Side-chain edits in a minibinder for a GreA/GreB protein

The target was a transcription elongation factor GreA/GreB C-terminal domain-containing protein from Flavobacteriaceae.

Target sequence: MKYKRLQVEKEEYAVLKQLLHLEGPALASSMPKHLYKLQAELREANVLNEADMVDDVVRLNSLVTISTMDNSWTNTFRLVLPTKSNAKEKKISVLLPMGAAVLGYAKGDPIQWEFPGGIKELKVVDVVQHTTQEK

Starting binder sequence: GKSKKEIREEVQEFLDLLEEFGYKEPPKTVFYILKHGIMIEEEDLEDYYEAIKEIMKEKEKEKKLKKNQ

Predicted complex (target, then binder):
């Protein structure tokens, strides 16, 4: 993990704090298991102003490419808020397993993905930041 | 709320996406994940769960036919 902790922009962090109930007992059975890791990581995150935000980290609205370590499988999707989710357009909610696994990780980082047969290690191959015109 | 047709189309596309990423869970787990992931309105919950069960049963049947060929 390039930065040791998740790197998250201040306004994005505020939204995620609400969505993930970071100020409560969020580890209760009311939330899917795949969000527990993200909740813990966000509690330890480095929260940055936009001016200080690094450009190689997965953010809301980033276009993300992930792959297996041997590159035998690759997929590209856009990370979005739940209200913008659209499976047909590959706009994947940050609260879904795929989205939660990548948020705040840097290009080149390993990520852990939970599959029915176990935990699979994938990598963040590329991150393309979204332009401000589609806020 | 949404119509049953809209919900079924949403669930179909979503389950296709989960399958593409190799994610496989029972219907109850998928429902729980979607409920939190896409912010489903309480009035639509039952329709989403029924659509998930129906479509996952269809997908399982399709896969069995494909495997046995």

All structures and binding outcomes here were computed, not measured.

The first variant, Glu13→Met + Phe21→Ala in the binder's first helix, had far lower predicted affinity than the starting design. Glu13 had rested against target Lys88, while Phe21 had filled a largely hydrophobic target pocket lined by Trp73, Asn75, Phe77, Ile92, Met98 and Trp113. The variant could not be placed reliably on the target. Emptying that pocket was a likely cause, though the edits were not tested separately. The starting design remained the incumbent, the best so far and the base for further edits.

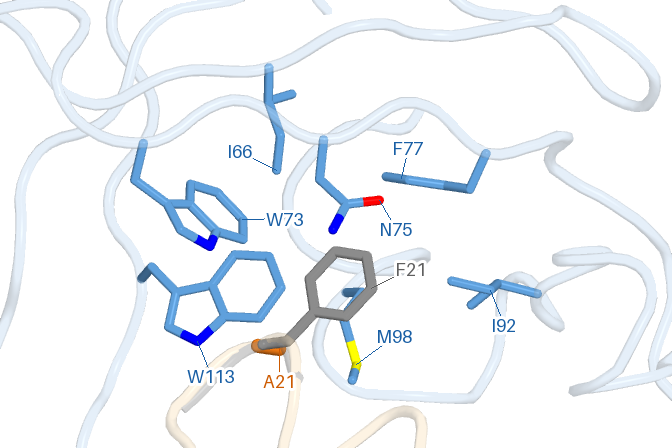
Phe21→Ala overlaid on the earlier pose, with the old side chain gray, the new one orange and target residues, including Trp73, Phe77 and Trp113, blue. Dashes in these pictures mark polar contacts in a single prediction; only those that persist from model to model count as bonds in the text.

With Glu20→Tyr + Gly37→Glu, computed binding fell sharply. Glu20, in the first helix, had made a hydrogen bond to target Asn75 and a salt bridge to Lys90. Gly37, in the second, had hydrogen-bonded through its backbone to target Ser93. No dependable pose emerged, and either the lost charge or crowding at the glycine site could have been responsible.

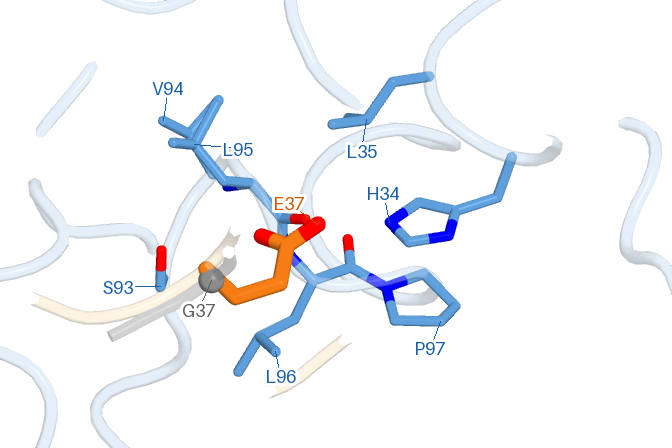
Gly37→Glu overlaid on the earlier pose, near target His34, Ser93 and Leu95.

Tyr32→Ile + Leu34→Trp, in the second helix, weakened the modelled interaction. Tyr32 had lain along a target loop, hydrogen-bonding to the backbone of Ser29, Ser30 and Met31. Isoleucine, shorter and without a hydroxyl, kept only the contact with target Pro32. Leu34 had just grazed target Leu96, and tryptophan found no lasting partner to compensate.

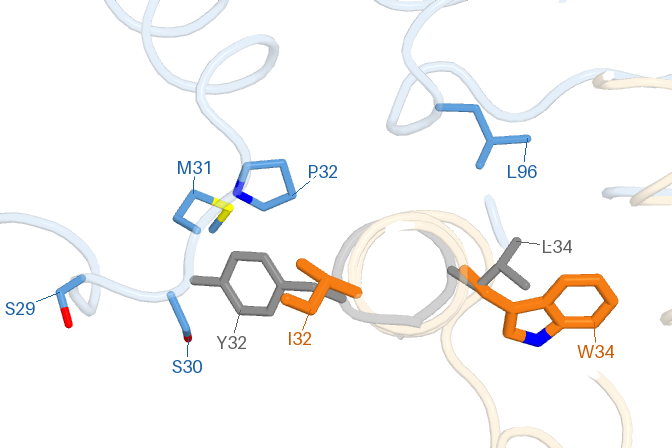
Tyr32→Ile + Leu34→Trp beside target Ser29 through Pro32 and Leu96.

Predicted affinity was much lower for Lys35→Ser, also in the second helix. Neither residue touched the target consistently, so the contacts did not explain the result. Serine favors helices less than lysine does and may have unsettled this one.

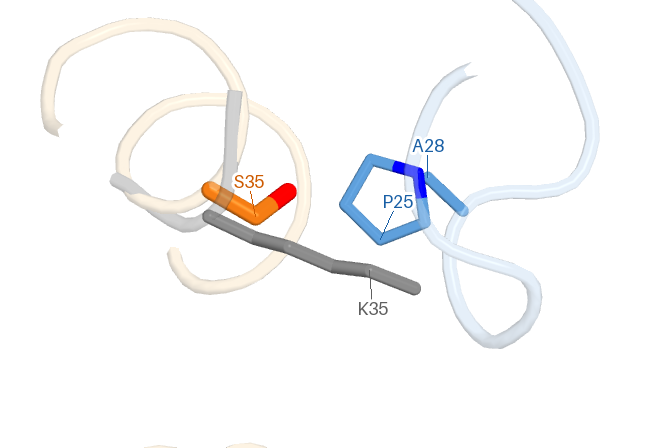
Lys35→Ser with target Pro25 and Ala28.

Leu18→Lys, in the first helix, sent computed binding far down. Leucine had sat against target Met98, whereas the variant had no trustworthy pose. Lysine probably paid a high price for moving its charge out of water and onto a nonpolar surface.

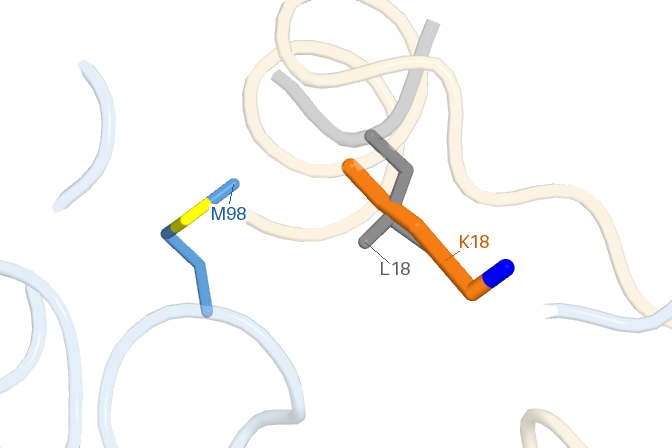
Leu18→Lys beside target Met98.

The modelled interaction got weaker with His36→Ser. From the second helix, histidine had leaned on target Pro32 and hydrogen-bonded to the backbone of Ser30. Serine retained only the proline contact, suggesting that it was too small to engage much of this loop.

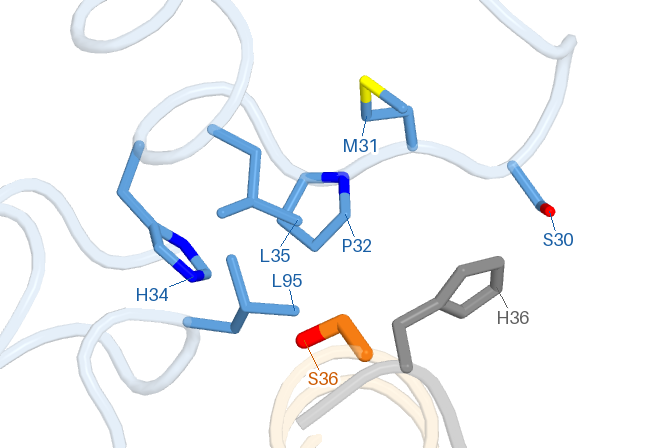
His36→Ser near target Ser30, Met31 and Pro32.

Glu20→Arg gave far lower predicted affinity. Where glutamate had paired with target Asn75 and Lys90, arginine left the binder's placement uncertain. Reversing the charge plausibly turned attraction to that lysine into repulsion. This single edit also showed why the earlier Glu20→Tyr + Gly37→Glu result could not simply be assigned to the glycine site.

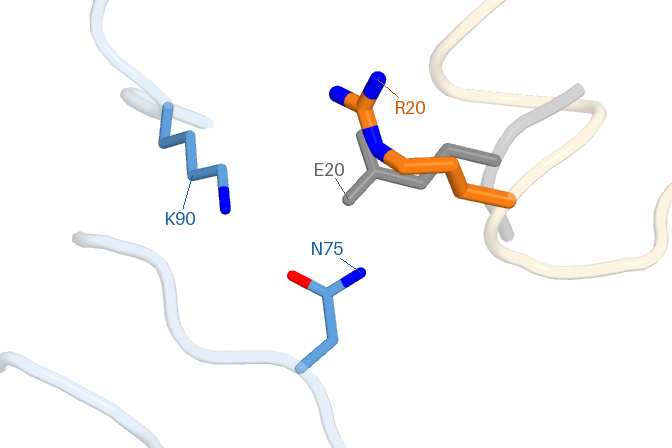
Glu20→Arg with target Asn75 and Lys90.

For Leu18→Phe + Phe21→Val, computed binding went down. Binder position 18 exchanged target Met98 for Pro97. Val21 still reached target Trp73, Met98 and Trp113, but no longer Asn75, Phe77 or Ile92. An underfilled pocket was a reasonable explanation, although the pair alone could not reveal what each edit contributed.

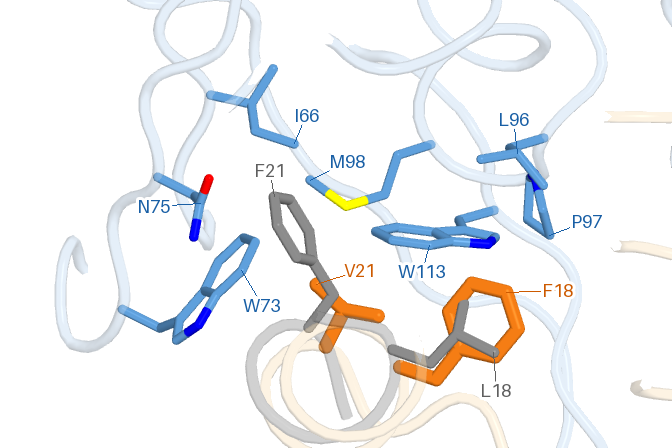
Leu18→Phe + Phe21→Val among target Trp73, Pro97, Met98 and Trp113.

Ile33→Thr + Gly37→Glu made the modelled interaction much weaker. Ile33, in the second helix, had nestled against target His34 and Pro97, and Gly37 had bonded to Ser93, but the variant had no clear docking position. Threonine offered less nonpolar surface, and glutamate may have blocked the backbone's close approach. Both variants containing Gly37→Glu fared badly, yet neither isolated it.

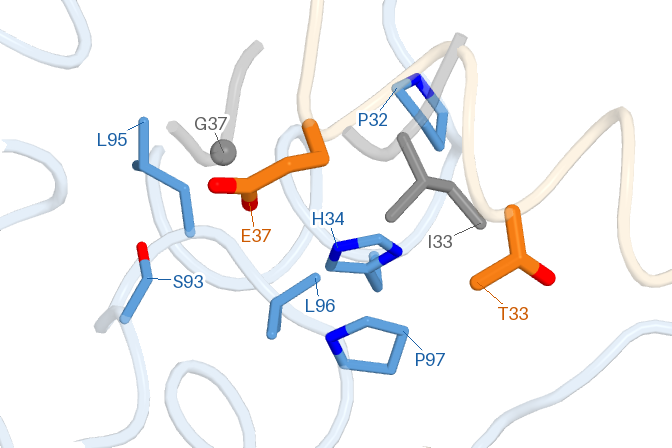
Ile33→Thr + Gly37→Glu near target His34, Ser93 and Pro97.

With His36→Tyr, predicted affinity was higher. Histidine's hydrogen bond to the target Ser30 backbone was absent, but tyrosine spread across Ser30 and Met31 as well as Pro32. Taken with the serine variant, this suggested that the loop rewarded coverage by a broad ring. The variant became the incumbent, and Tyr36 was carried forward.

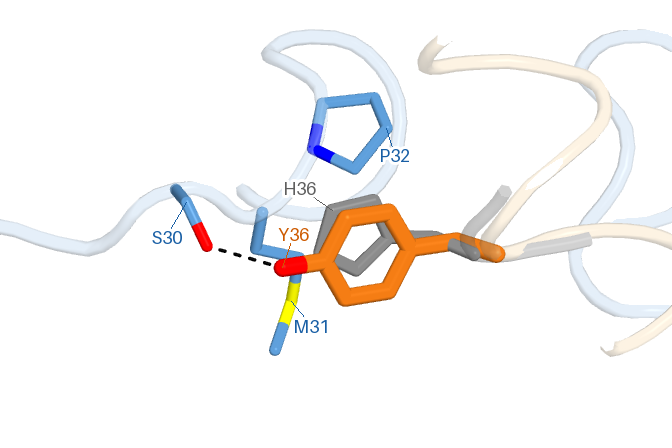
His36→Tyr against target Ser30, Met31 and Pro32.

Gly22→Ala, in the loop after the first helix, lowered computed binding. Both residues merely brushed target Phe115, and the differences lay elsewhere. Binder Glu25 gained target Pro116, but Leu18 lost Met98, Phe21 lost Phe77, and Glu20 lost its salt bridge to Lys90. Glycine allows backbone angles that strain alanine, so the edit may have shifted the neighboring helix.

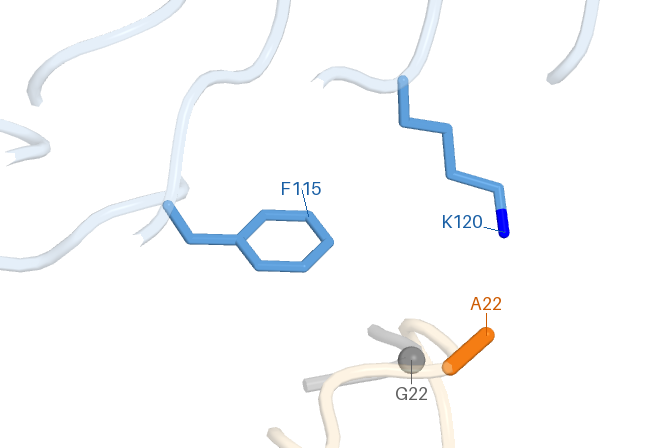
Gly22→Ala with target Phe115 and Lys120.

The variant Phe21→Met + Thr29→Glu had a far weaker modelled interaction. Methionine kept target Trp73, Met98 and Trp113 but gave up Ile66, Asn75, Phe77 and Ile92, which the incumbent's ring had reached. Glu29, in the second helix, met target Pro116, where threonine had had no regular partner. Binder Leu17 and Leu18 also parted from target Ala87 and Met98, respectively. A flexible chain seemed a poor substitute for the ring, though Glu29 may have shared the blame.

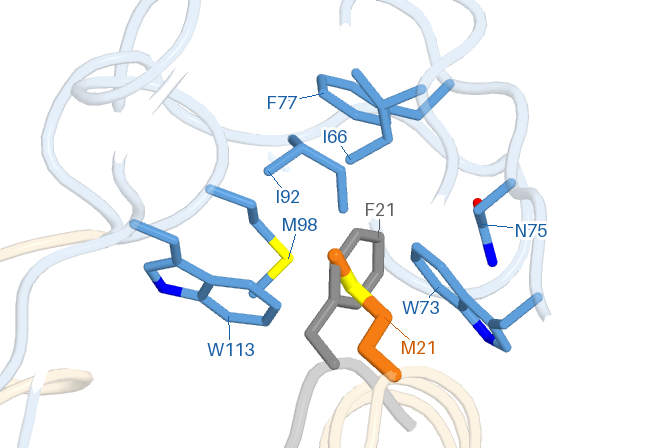
Phe21→Met among target Ile66, Trp73, Phe77, Ile92 and Trp113.

Leu18→Phe, this time alone, raised computed binding. The ring kept leucine's contact with target Met98 and added Leu96, apparently covering the hydrophobic patch more fully. That pointed to Val21 as the liability in the earlier pair, although that variant had lacked Tyr36. Phe18 joined Tyr36 in the new incumbent.

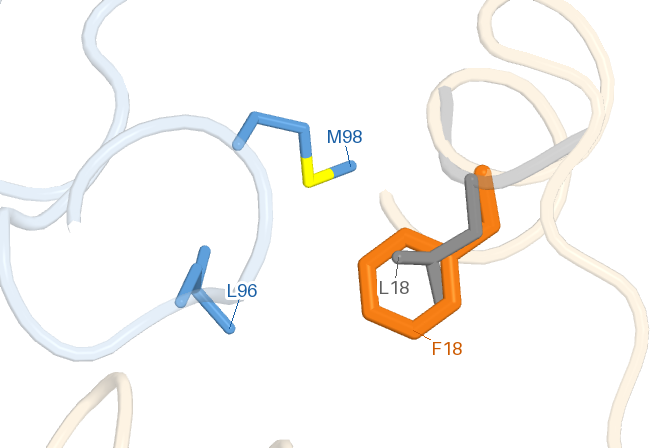
Leu18→Phe beside target Leu96 and Met98.

After Phe18→Tyr, predicted affinity was far lower. Tyrosine lost target Leu96 and Met98 and found no stable replacement. Other contacts rearranged: binder Phe14 and Leu17 left target Ala87 as Glu13 reached it, and binder Tyr23 met target Phe115. As with lysine here, a polar group probably suited the greasy patch poorly, since burying a hydroxyl without a hydrogen-bond partner is costly.

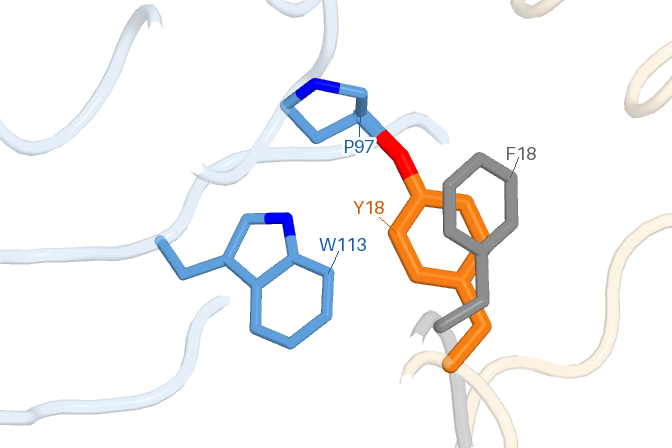
Phe18→Tyr, with the old binder overlaid on the new pose, near target Pro97 and Trp113.

Ile38→Thr, at the end of the second helix, left computed binding essentially unchanged. The side chain traded target Ser85 for Leu96. Binder Phe21, Tyr32 and Ile33 picked up target Ile66, Ser30 and Pro32, respectively, while Tyr36 lost a hydrogen bond to the Ser30 backbone that it made in the incumbent. Gains and losses may have cancelled, and the edit was not kept.

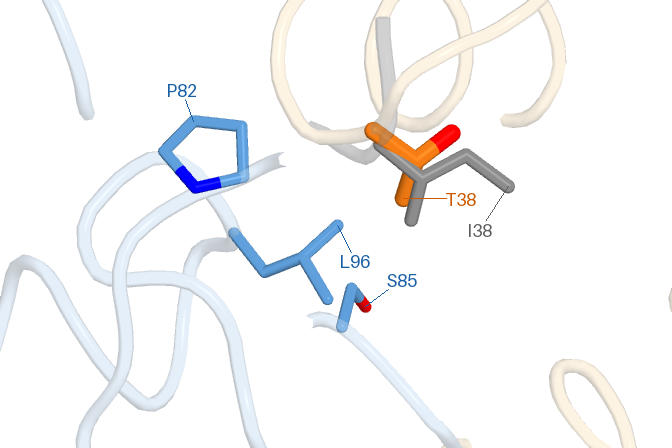
Ile38→Thr with target Pro82, Ser85 and Leu96.

Glu13→Asp + Phe14→Tyr, in the first helix, strengthened the modelled interaction. Glu13 had rested on target Lys88, whereas the shorter aspartate only skimmed it and Ala87. Tyr14 preserved the ring's contacts with target Ala87 and Leu96 and added a hydrogen bond to Ser85, so this tyrosine, unlike Tyr18, had a polar partner. The second helix adjusted too, with binder Tyr36 reaching target Leu35 and Ile38 leaving Ser85. The new hydrogen bond was a plausible source of the gain, but neither edit was isolated. Both were kept.

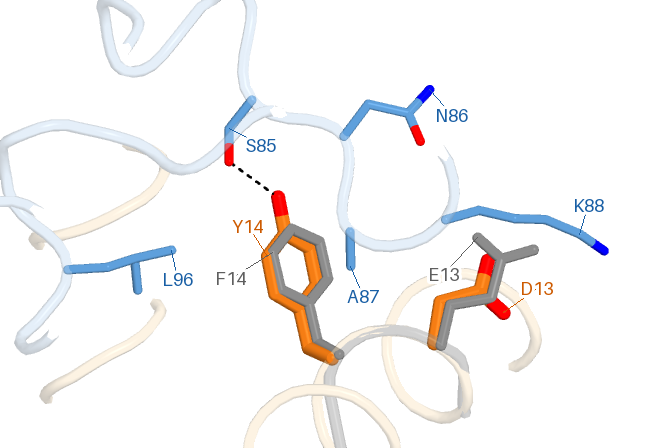
Glu13→Asp + Phe14→Tyr near target Ser85, Ala87, Lys88 and Leu96.

The best design overall therefore carried Glu13→Asp + Phe14→Tyr + Leu18→Phe + His36→Tyr, and its predicted affinity was far higher than that of the start.

Final binder sequence: GKSKKEIREEVQDYLDLFEEFGYKEPPKTVFYILKYGIMIEEEDLEDYYEAIKEIMKEKEKEKKLKKNQ

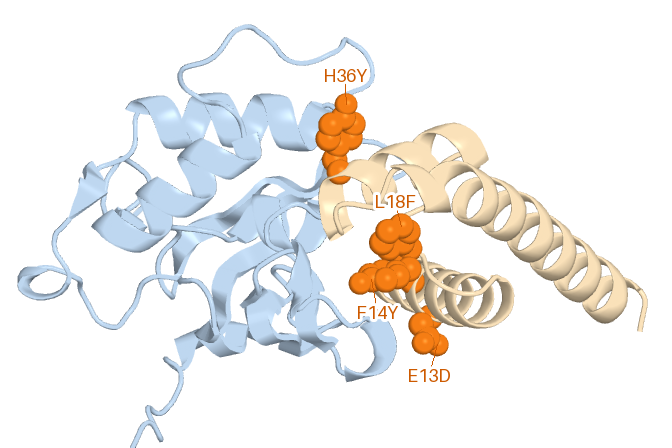
The whole final complex, with the target pale blue, the binder pale orange and side chains that differ from the start as orange spheres.

Against this target, the predictions favored a first helix with a hydrophobic, aromatic face: Phe21 filling the pocket around target Trp73, Phe77 and Trp113, Phe18 covering target Leu96 and Met98, and the unedited Leu17 beside target Ile92. Polar groups suited places with a matching partner, as with an acidic Glu20 facing target Asn75 and Lys90, or Tyr14, tested only alongside Asp13, reaching target Ser85. On the second helix, they favored tyrosines at 32 and 36 along the target's Ser30 to Pro32 loop, a nonpolar Ile33 and a compact Gly37, although the evidence for 32, 33 and 37 came only from paired edits.

Binder position 38 tolerated threonine. The predictions disfavored charge or a hydroxyl at 18, a positive charge at 20, and smaller side chains at 21 or 36. They also favored keeping Gly22 and Lys35, which mattered despite making little or no contact with the target.